# Fitting a helical minibinder to a GFA family protein

How does a small protein cover an oily surface with charges scattered around it? This site on a GFA family protein from Alphaproteobacteria mixes leucine, methionine, valine and proline with lysine, arginine and exposed backbone. Covering nonpolar groups is generally favorable, but any polar group stripped of water needs a new partner.

The target sequence: MKMEGGCFCGTLRYQVEGRPLMKGQCHCRSCQHHSGGAPNLFMVMPKQGFSYTQGTPRQFRRDAADAMVTRDFCESCGTHVANHRDGLEAVIVKIGTLDDPARFGGPKVALYLAEKQAFHHVPAGVHGFDGLPS

The starting design, a 71-residue minibinder: GLDDEEFDKLNDNQEFVMMARAAIKVYPDHNKKAVKELIDVLENSDLEDDAVIRKVIALIFKVLYGPNILQ

Modelled complex:
């Protein structure tokens, strides 16, 4: 499976290849901040299949000892395209930045339901968890 | 592996099994205990049982994040 994507303005482009390791939506408050109040719809892809083909992302990471996530975004238009988590040899792709988001096919898990807003939707058949699956 | 058309034909349980096998292939050493347990569940358990599938999902995450990341 090979897909392409990028930011809204076209400055930042990427490709991703491989089998998805997980597909889901995350309802945590951090994801709400970064996704405009919606859950983050994401796809976990093998790191070795991901590369930027045009431009270089600017990165954001909380200035805290317990910070685990680095977020890639286009500094020209603000589009958040990917997350990198410490120790994870995968890239977490924000599916709205794919050229063809239909390739996502839908979430299979819903994470952090304990932080879900009442107006969030969890599709039928999706396996829900109050935090990470345990 | 499966091409896009074959992947689209999988039911949800089969998709989790394929994601589990992909995680094992990419991260065989990330959390060896979780990898062993996931292989055992995939080989020896009723994969139509919802409780088994939820355990598969949890094990996928342990394999992806390793033992130190889940904290």
């Amino acid at each position: 499976m090979k897909m392409e994507g990028g930011c809204f303005c076209g400055t930042l482009r990427y490709q991703v290849e491989g089998r998805p390791l997980m597909k889901g939506q995350c309802h945590c408050r951090s994801c709400q901040h970064h996704s405009g109040g919606a859950p983050n719809l994401f796809m976990v892809m093998p790191k070795q299949g991901f590369s930027y083909t045009q431009g270089t992302p600017r990165q954001f990471r909380r200035d805290a000892a317990d910070a685990m996530v680095t977020r890639d975004f286009c500094e020209s238009c603000g589009t958040h395209v990917a997350n990198h988590r410490d120790g994870l040899e995968a890239v977490i792709v924000k599916i709205g930045t794919l050229d063809d988001p239909a390739r996502f096919g839908g979430p299979k898990v819903a994470l952090y339901l304990a932080e879900k807003q009442a107006f969030h939707h969890v599709p039928a058949g999706v396996h829900g968890f109050d935090g990470l699956p345990s | 592996g499966l091409d896009d058309e074959e992947f689209d034909k999988l039911n949800d349980n089969q998709e989790f099994v394929m994601m589990a096998r992909a995680a094992i292939k990419v991260y065989p050493d990330h959390n060896k205990k979780a990898v062993k347990e996931l292989i055992d569940v995939l080989e020896n358990s009723d994969l139509e049982d919802d409780a088994v599938i939820r355990k598969v999902i949890a094990l996928i995450f342990k394999v992806l994040y390793g033992p130190n990341i889940l904290q």

All binding outcomes here come from scoring the interfaces of predicted structures, with nothing measured. Each mutant is built on and compared with the baseline, the best design so far, which at first is the starting design.

## M19V/F61V

This mutant is predicted to bind worse. The binder's M19 lies against target L21, M22 and K108, while valine reaches only L21. At binder position 61, valine keeps target M22 and P133 but loses V109, L111 and L132. Reduced nonpolar coverage is a plausible cause, though neither edit is tested alone.

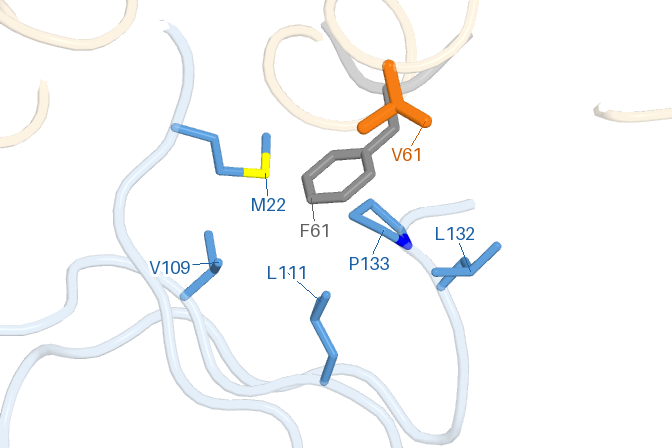
F61V beside target M22, V109, L111, L132 and P133, with the old side chain gray, the new one orange and target residues blue. Dashes in these pictures mark polar contacts in a single prediction; only those that persist from model to model count as bonds in the text.

## M19Y/F61K

Predicted binding is worse with M19Y/F61K. The tyrosine spreads along target P20 through K23 and leaves K108, while the lysine retains only target P133 from the phenylalanine's broad footprint. A charged side chain probably suits that oily patch poorly, although the tyrosine may share the blame.

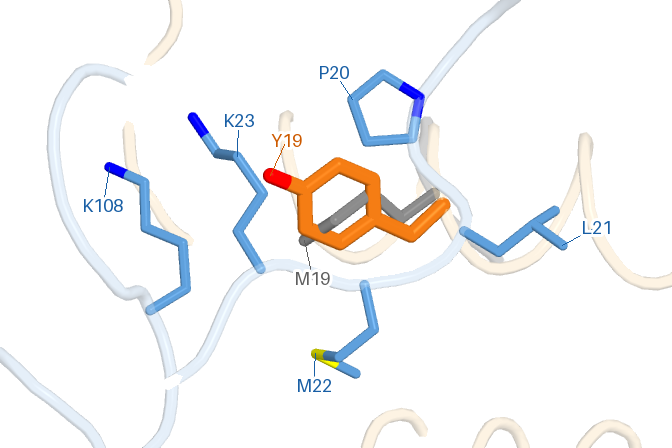
M19Y with target P20, L21, M22, K23 and K108.

## L2I/N68K

These loop edits leave predicted binding about the same. Isoleucine gives up the contact between binder L2 and target R19, and binder position 68 has no lasting partner as either asparagine or lysine. The leucine's contact appears dispensable.

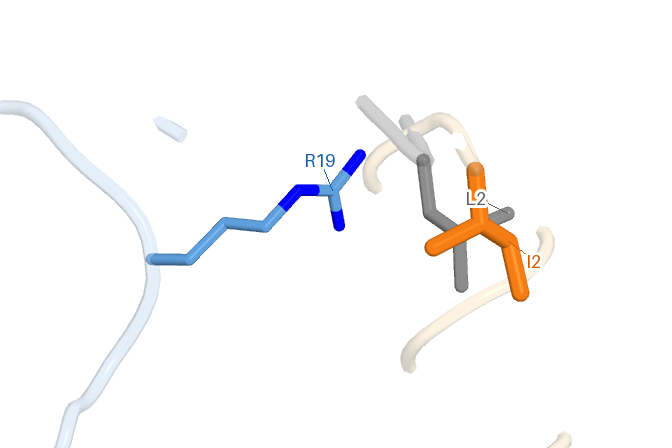
L2I near target R19.

## A23K/V26E

A23K/V26E is predicted to bind far worse. In the baseline, binder A23 and V26 on helix 2 just graze target L21, with V26 also brushing target P46. The mutant cannot be placed reliably on the target, so its contacts are unknown. There may be too little room or water here for long, charged side chains.

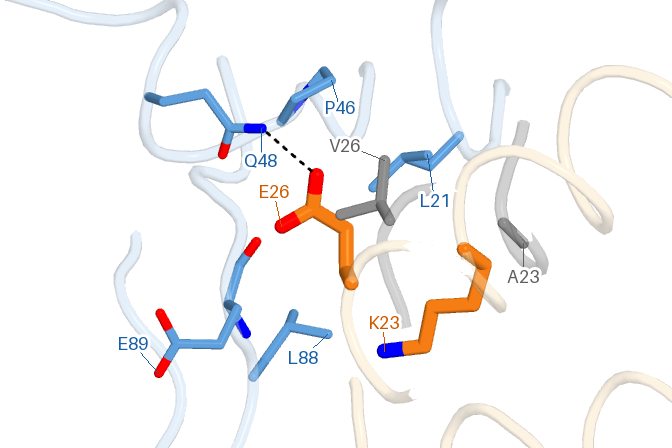
A23K and V26E with target L21, P46, Q48, L88 and E89.

## M18A/A51D

The prediction hardly moves for M18A/A51D. Trimming binder M18 removes its contact with target R19, but binder F7 and the backbone of L2 now engage that arginine, perhaps compensating. Binder position 51 stays clear of the target before and after.

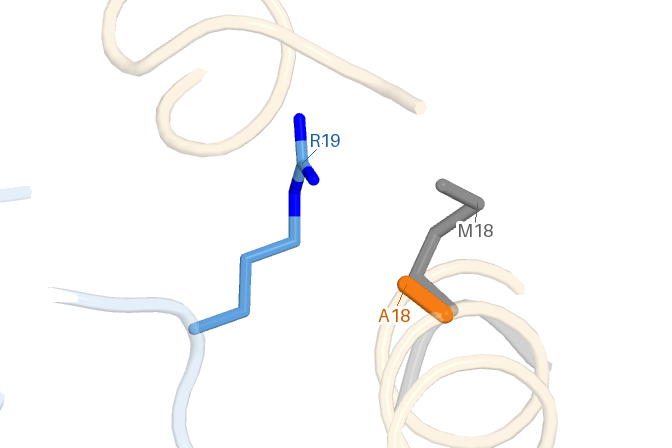
M18A near target R19.

## A22M/F61R

This pair is expected to bind worse. Binder position 22 touches target R19 as either alanine or methionine. The new arginine at 61 keeps target L132 and P133 and hydrogen bonds to the P133 backbone, but abandons M22, V109 and L111. The added bond may not repay the lost nonpolar packing.

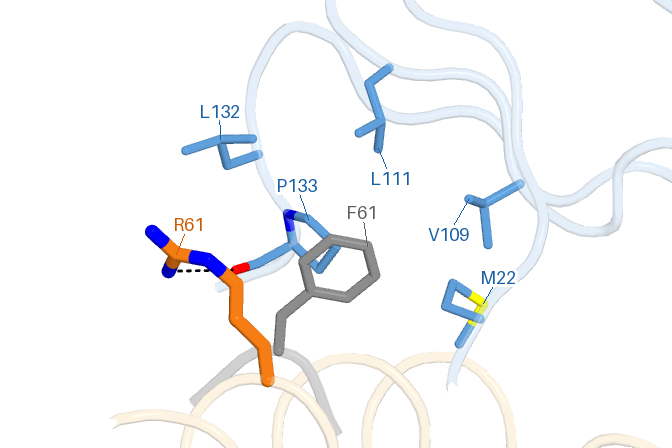
F61R with target M22, V109, L111, L132 and P133.

## D4S/L64F

With D4S/L64F, predicted binding is essentially unchanged. Serine loses the binder's D4 contacts with target M1 and R103, salt bridge included. Phenylalanine extends binder position 64 from target L21 onto M22, V44 and L88. A loss and a gain could be cancelling, or both could matter little.

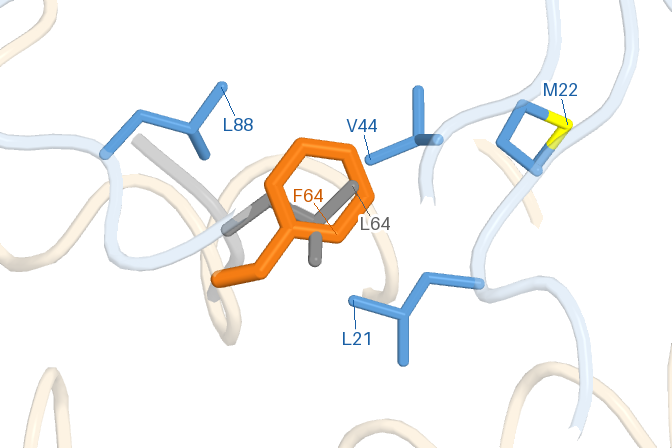
L64F with target L21, M22, V44 and L88.

## F16I/F61V

This mutant is predicted to bind about as well as the baseline. Binder position 16 withdraws from target M22, V109 and H127, keeping K108, and position 61 keeps only target P133. The contacts do not explain why so much lost packing is tolerated. The result does caution against blaming F61V alone for M19V/F61V.

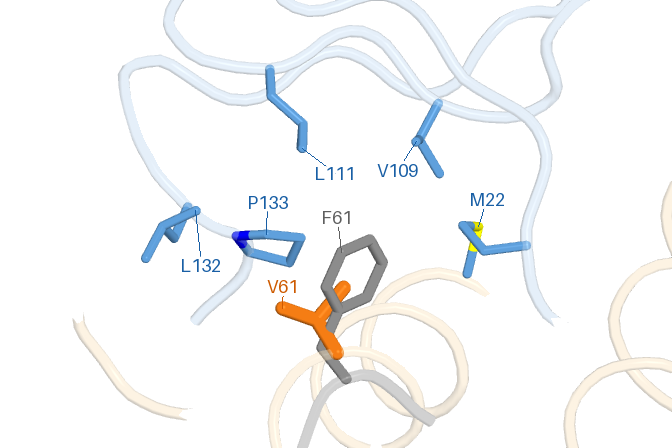
F61V with target M22, V109, L111, L132 and P133.

## R54Y/I57K

Far worse binding is predicted for R54Y/I57K. On the baseline's helix 4, R54 rests against target H127 and F129 and hydrogen bonds to the G128 backbone. Binder I57 nestles among target V109, H127, F129 and P133. No trustworthy arrangement emerges for the mutant. Burying a lysine's charge could be responsible, as could losing the arginine's hydrogen bond.

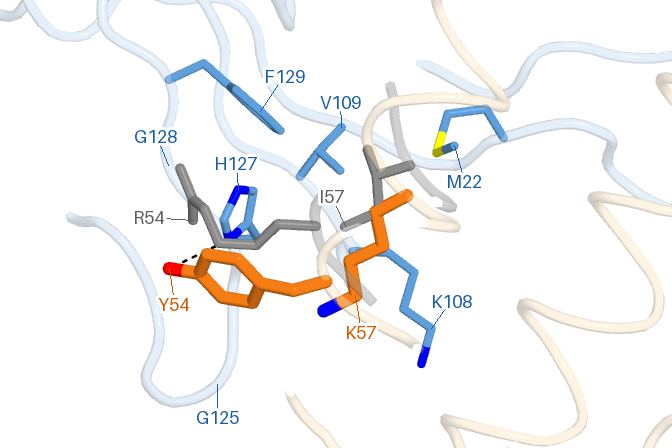
R54Y and I57K with target residues including V109, H127, G128 and F129.

## M18E/L64I

M18E/L64I makes no appreciable difference to predicted binding. Glutamate at binder position 18 loses the contact with target R19 despite their opposite charges, and binder D4 pairs with that arginine instead. Isoleucine at 64 keeps target L21 and adds L88, suggesting that this position accepts several nonpolar shapes.

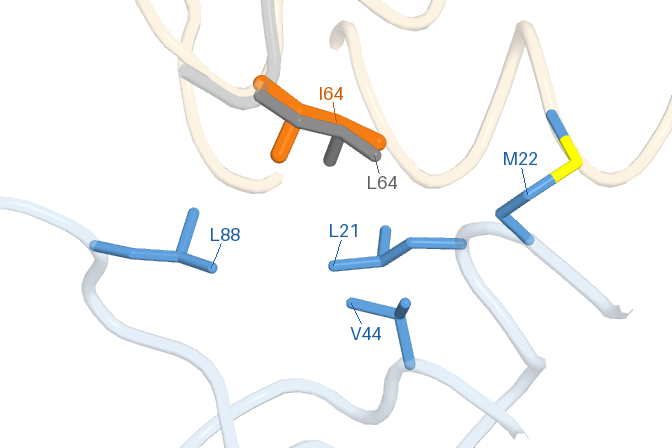
L64I with target L21, M22, V44 and L88.

## D12Y/E15L

Together, these edits are predicted to make binding far worse. Binder D12 and E15 form salt bridges with target K108, and E15 also pairs with target K23. The tyrosine hydrogen bonds to the target backbone at K108, G125 and H127, while the leucine merely leans on K108. Those new bonds may not make up for leaving the lysines' charged tips without their polar partners.

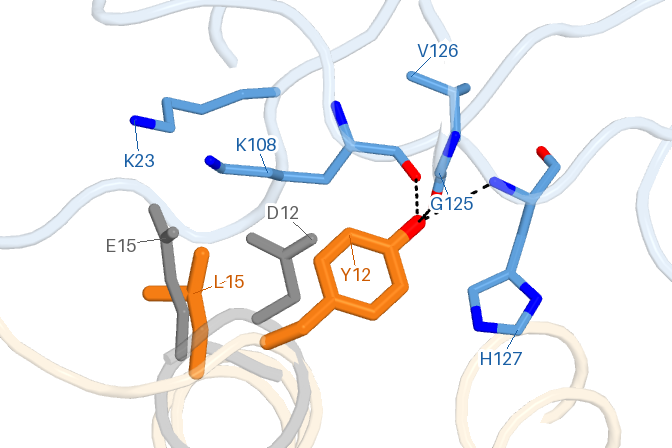
D12Y and E15L with target K23, K108, G125, V126 and H127.

## Y27R/I60F

This mutant is expected to bind far worse. Binder Y27 covers target L88 and E89 and hydrogen bonds to the backbone of E89 and A90. Arginine shifts to target G87 and L88, bonding to the G87 backbone. Phenylalanine at binder position 60 keeps target M22 and adds L21. Losing the tyrosine's fit or crowding position 60 could each explain the drop.

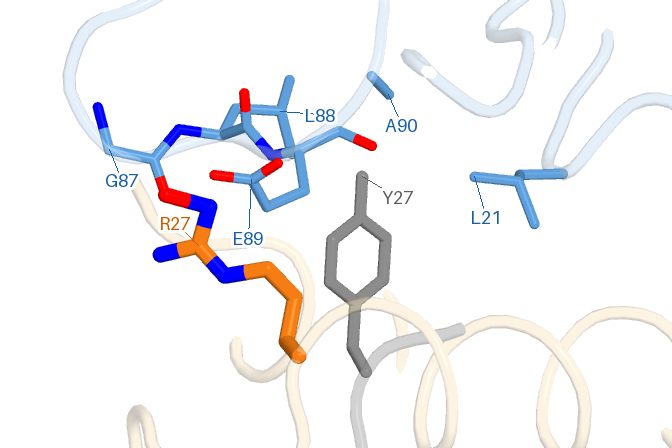
Y27R with target L21, G87, L88, E89 and A90.

## D12W/F61W

Predicted binding holds level with D12W/F61W. Tryptophan at binder position 12 exchanges the salt bridge to target K108 for packing and a backbone hydrogen bond. At 61, tryptophan still covers target M22, L111 and P133. The charge on binder D12 therefore seems optional, at least while E15 remains.

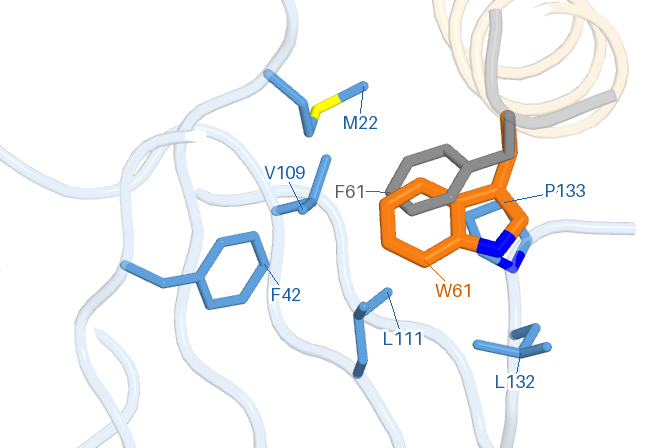
F61W with target M22, F42, V109, L111, L132 and P133.

## A58V/I69Y

A58V/I69Y is predicted to bind far better and becomes the baseline. Valine at binder position 58 meets target P133 and S134 as alanine does, but offers more nonpolar surface. Binder position 69 leaves target R85 to lie against L132 and P133, where the tyrosine hydrogen bonds to the P133 backbone. Binder L70 also gains target S134. A snugger fit around the target's C-terminal tail is the likely benefit, though the edits' shares cannot be separated.

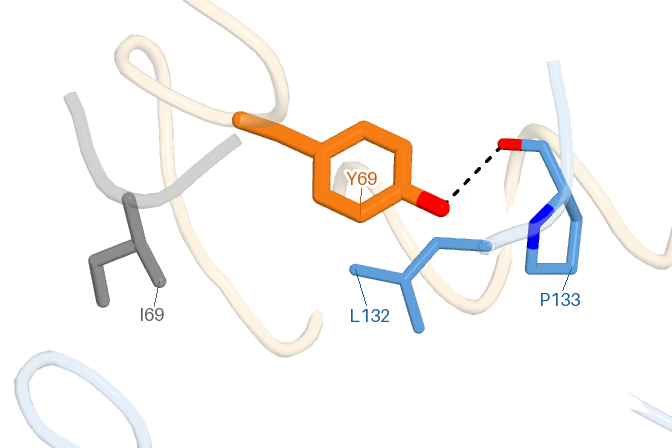
I69Y with target L132 and P133, the old binder laid onto the new pose.

## E15Q/F16I

Adding E15Q/F16I gives better predicted binding, and both edits join A58V/I69Y in the baseline. Glutamine replaces the salt bridges of binder E15 with a hydrogen bond to target K23, still touching K108. Isoleucine at 16 keeps only target K108, while binder N13 gains a hydrogen bond to target H127. A neutral polar group apparently suffices at 15, and the smaller neighbor may let helix 2 settle differently.

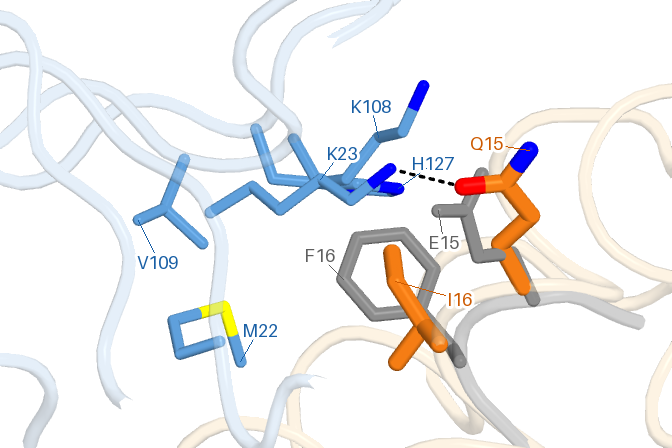
E15Q and F16I with target M22, K23, K108, V109 and H127.

## M19D/L70W

Against the updated baseline, M19D/L70W is predicted to bind worse. Aspartate at binder position 19 keeps target L21 and forms a salt bridge with K108, but loses P20 and M22. Binder L70 rests on target L132 and S134, whereas tryptophan only skims S134. Lost packing at either position could outweigh the new charge pair.

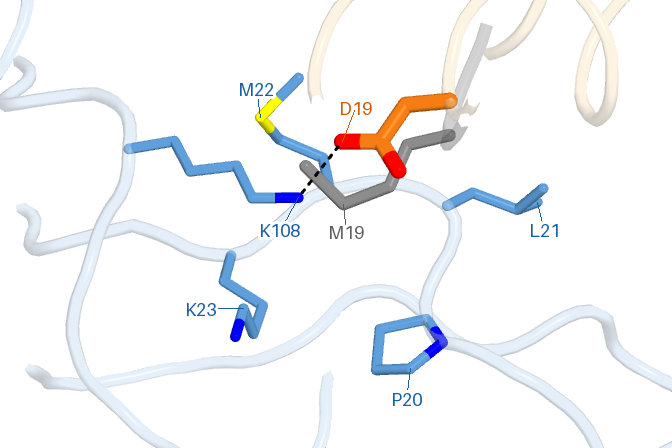
M19D with target P20, L21, M22, K23 and K108.

## D4F/Y27W

Worse binding is the prediction for D4F/Y27W. Phenylalanine stays beside target M1 and R103 but cannot make the aspartate's hydrogen bond or salt bridge. Tryptophan touches target L88 and E89 without the tyrosine's hydrogen bonds to the K47 and E89 backbone. Since D4S is tolerated in an earlier pair, binder position 27 is the likelier cause.

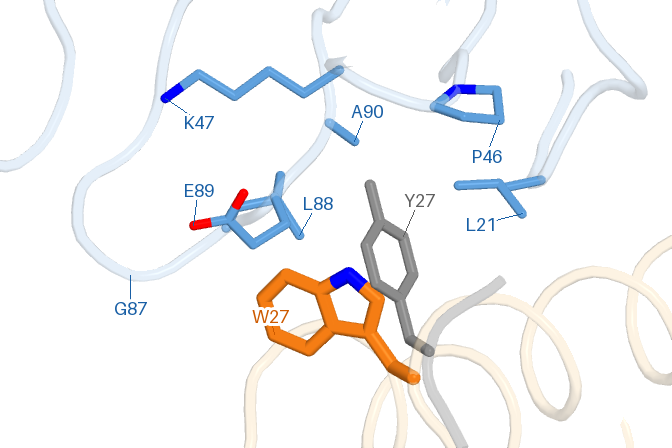
Y27W with target residues including L21, K47, L88 and E89.

## E15Q/F16I/A58V/I69Y together

The best design of the series carries E15Q/F16I/A58V/I69Y. It is predicted to bind far better than the starting design, and its interface is modelled with confidence.

Its sequence: GLDDEEFDKLNDNQQIVMMARAAIKVYPDHNKKAVKELIDVLENSDLEDDAVIRKVIVLIFKVLYGPNYLQ

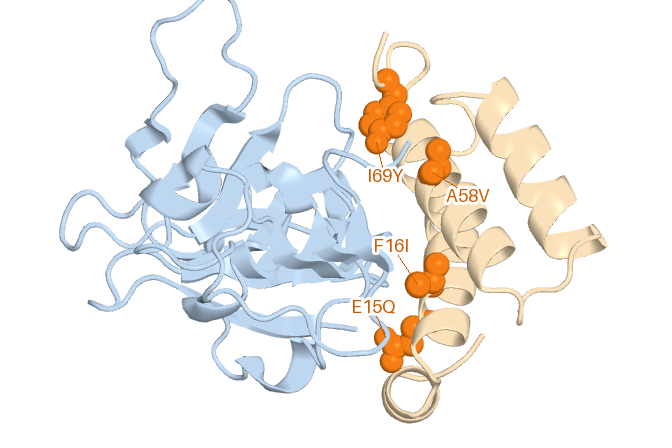
The whole final complex, with the target pale blue, the binder pale orange and the side chains of E15Q/F16I/A58V/I69Y as orange spheres.

## What this target wants from a binder

Because the edits come in pairs, preferences at single positions are inferences. The predictions favor a nonpolar face on binder helix 4, where I57, I60, F61 and L64 cover target L21, M22, V109, L111, F129 and P133. Positions 61 and 64 can accept other nonpolar shapes in some pairings. Next to that face, the largest predicted gain comes with binder V58 and Y69, a small branched side chain and a hydrogen-bonding ring set against the target's tail.

On binder helix 2, the predictions favor methionine at 19, since every mutant replacing it fares worse, and glutamine at 15 paired with isoleucine at 16 near target K23 and K108. They also favor keeping binder Y27 and R54, which combine packing with hydrogen bonds to the target backbone. Binder positions 2, 18, 51 and 68 look more forgiving.

The predictions argue against introducing charge at binder positions 19, 57 or 61, or at 23 and 26 together. They also discourage replacing the acids at both 12 and 15 with largely nonpolar side chains. The favored binder covers the target's oily surface with nonpolar groups while keeping polar partners beside its lysines and exposed backbone.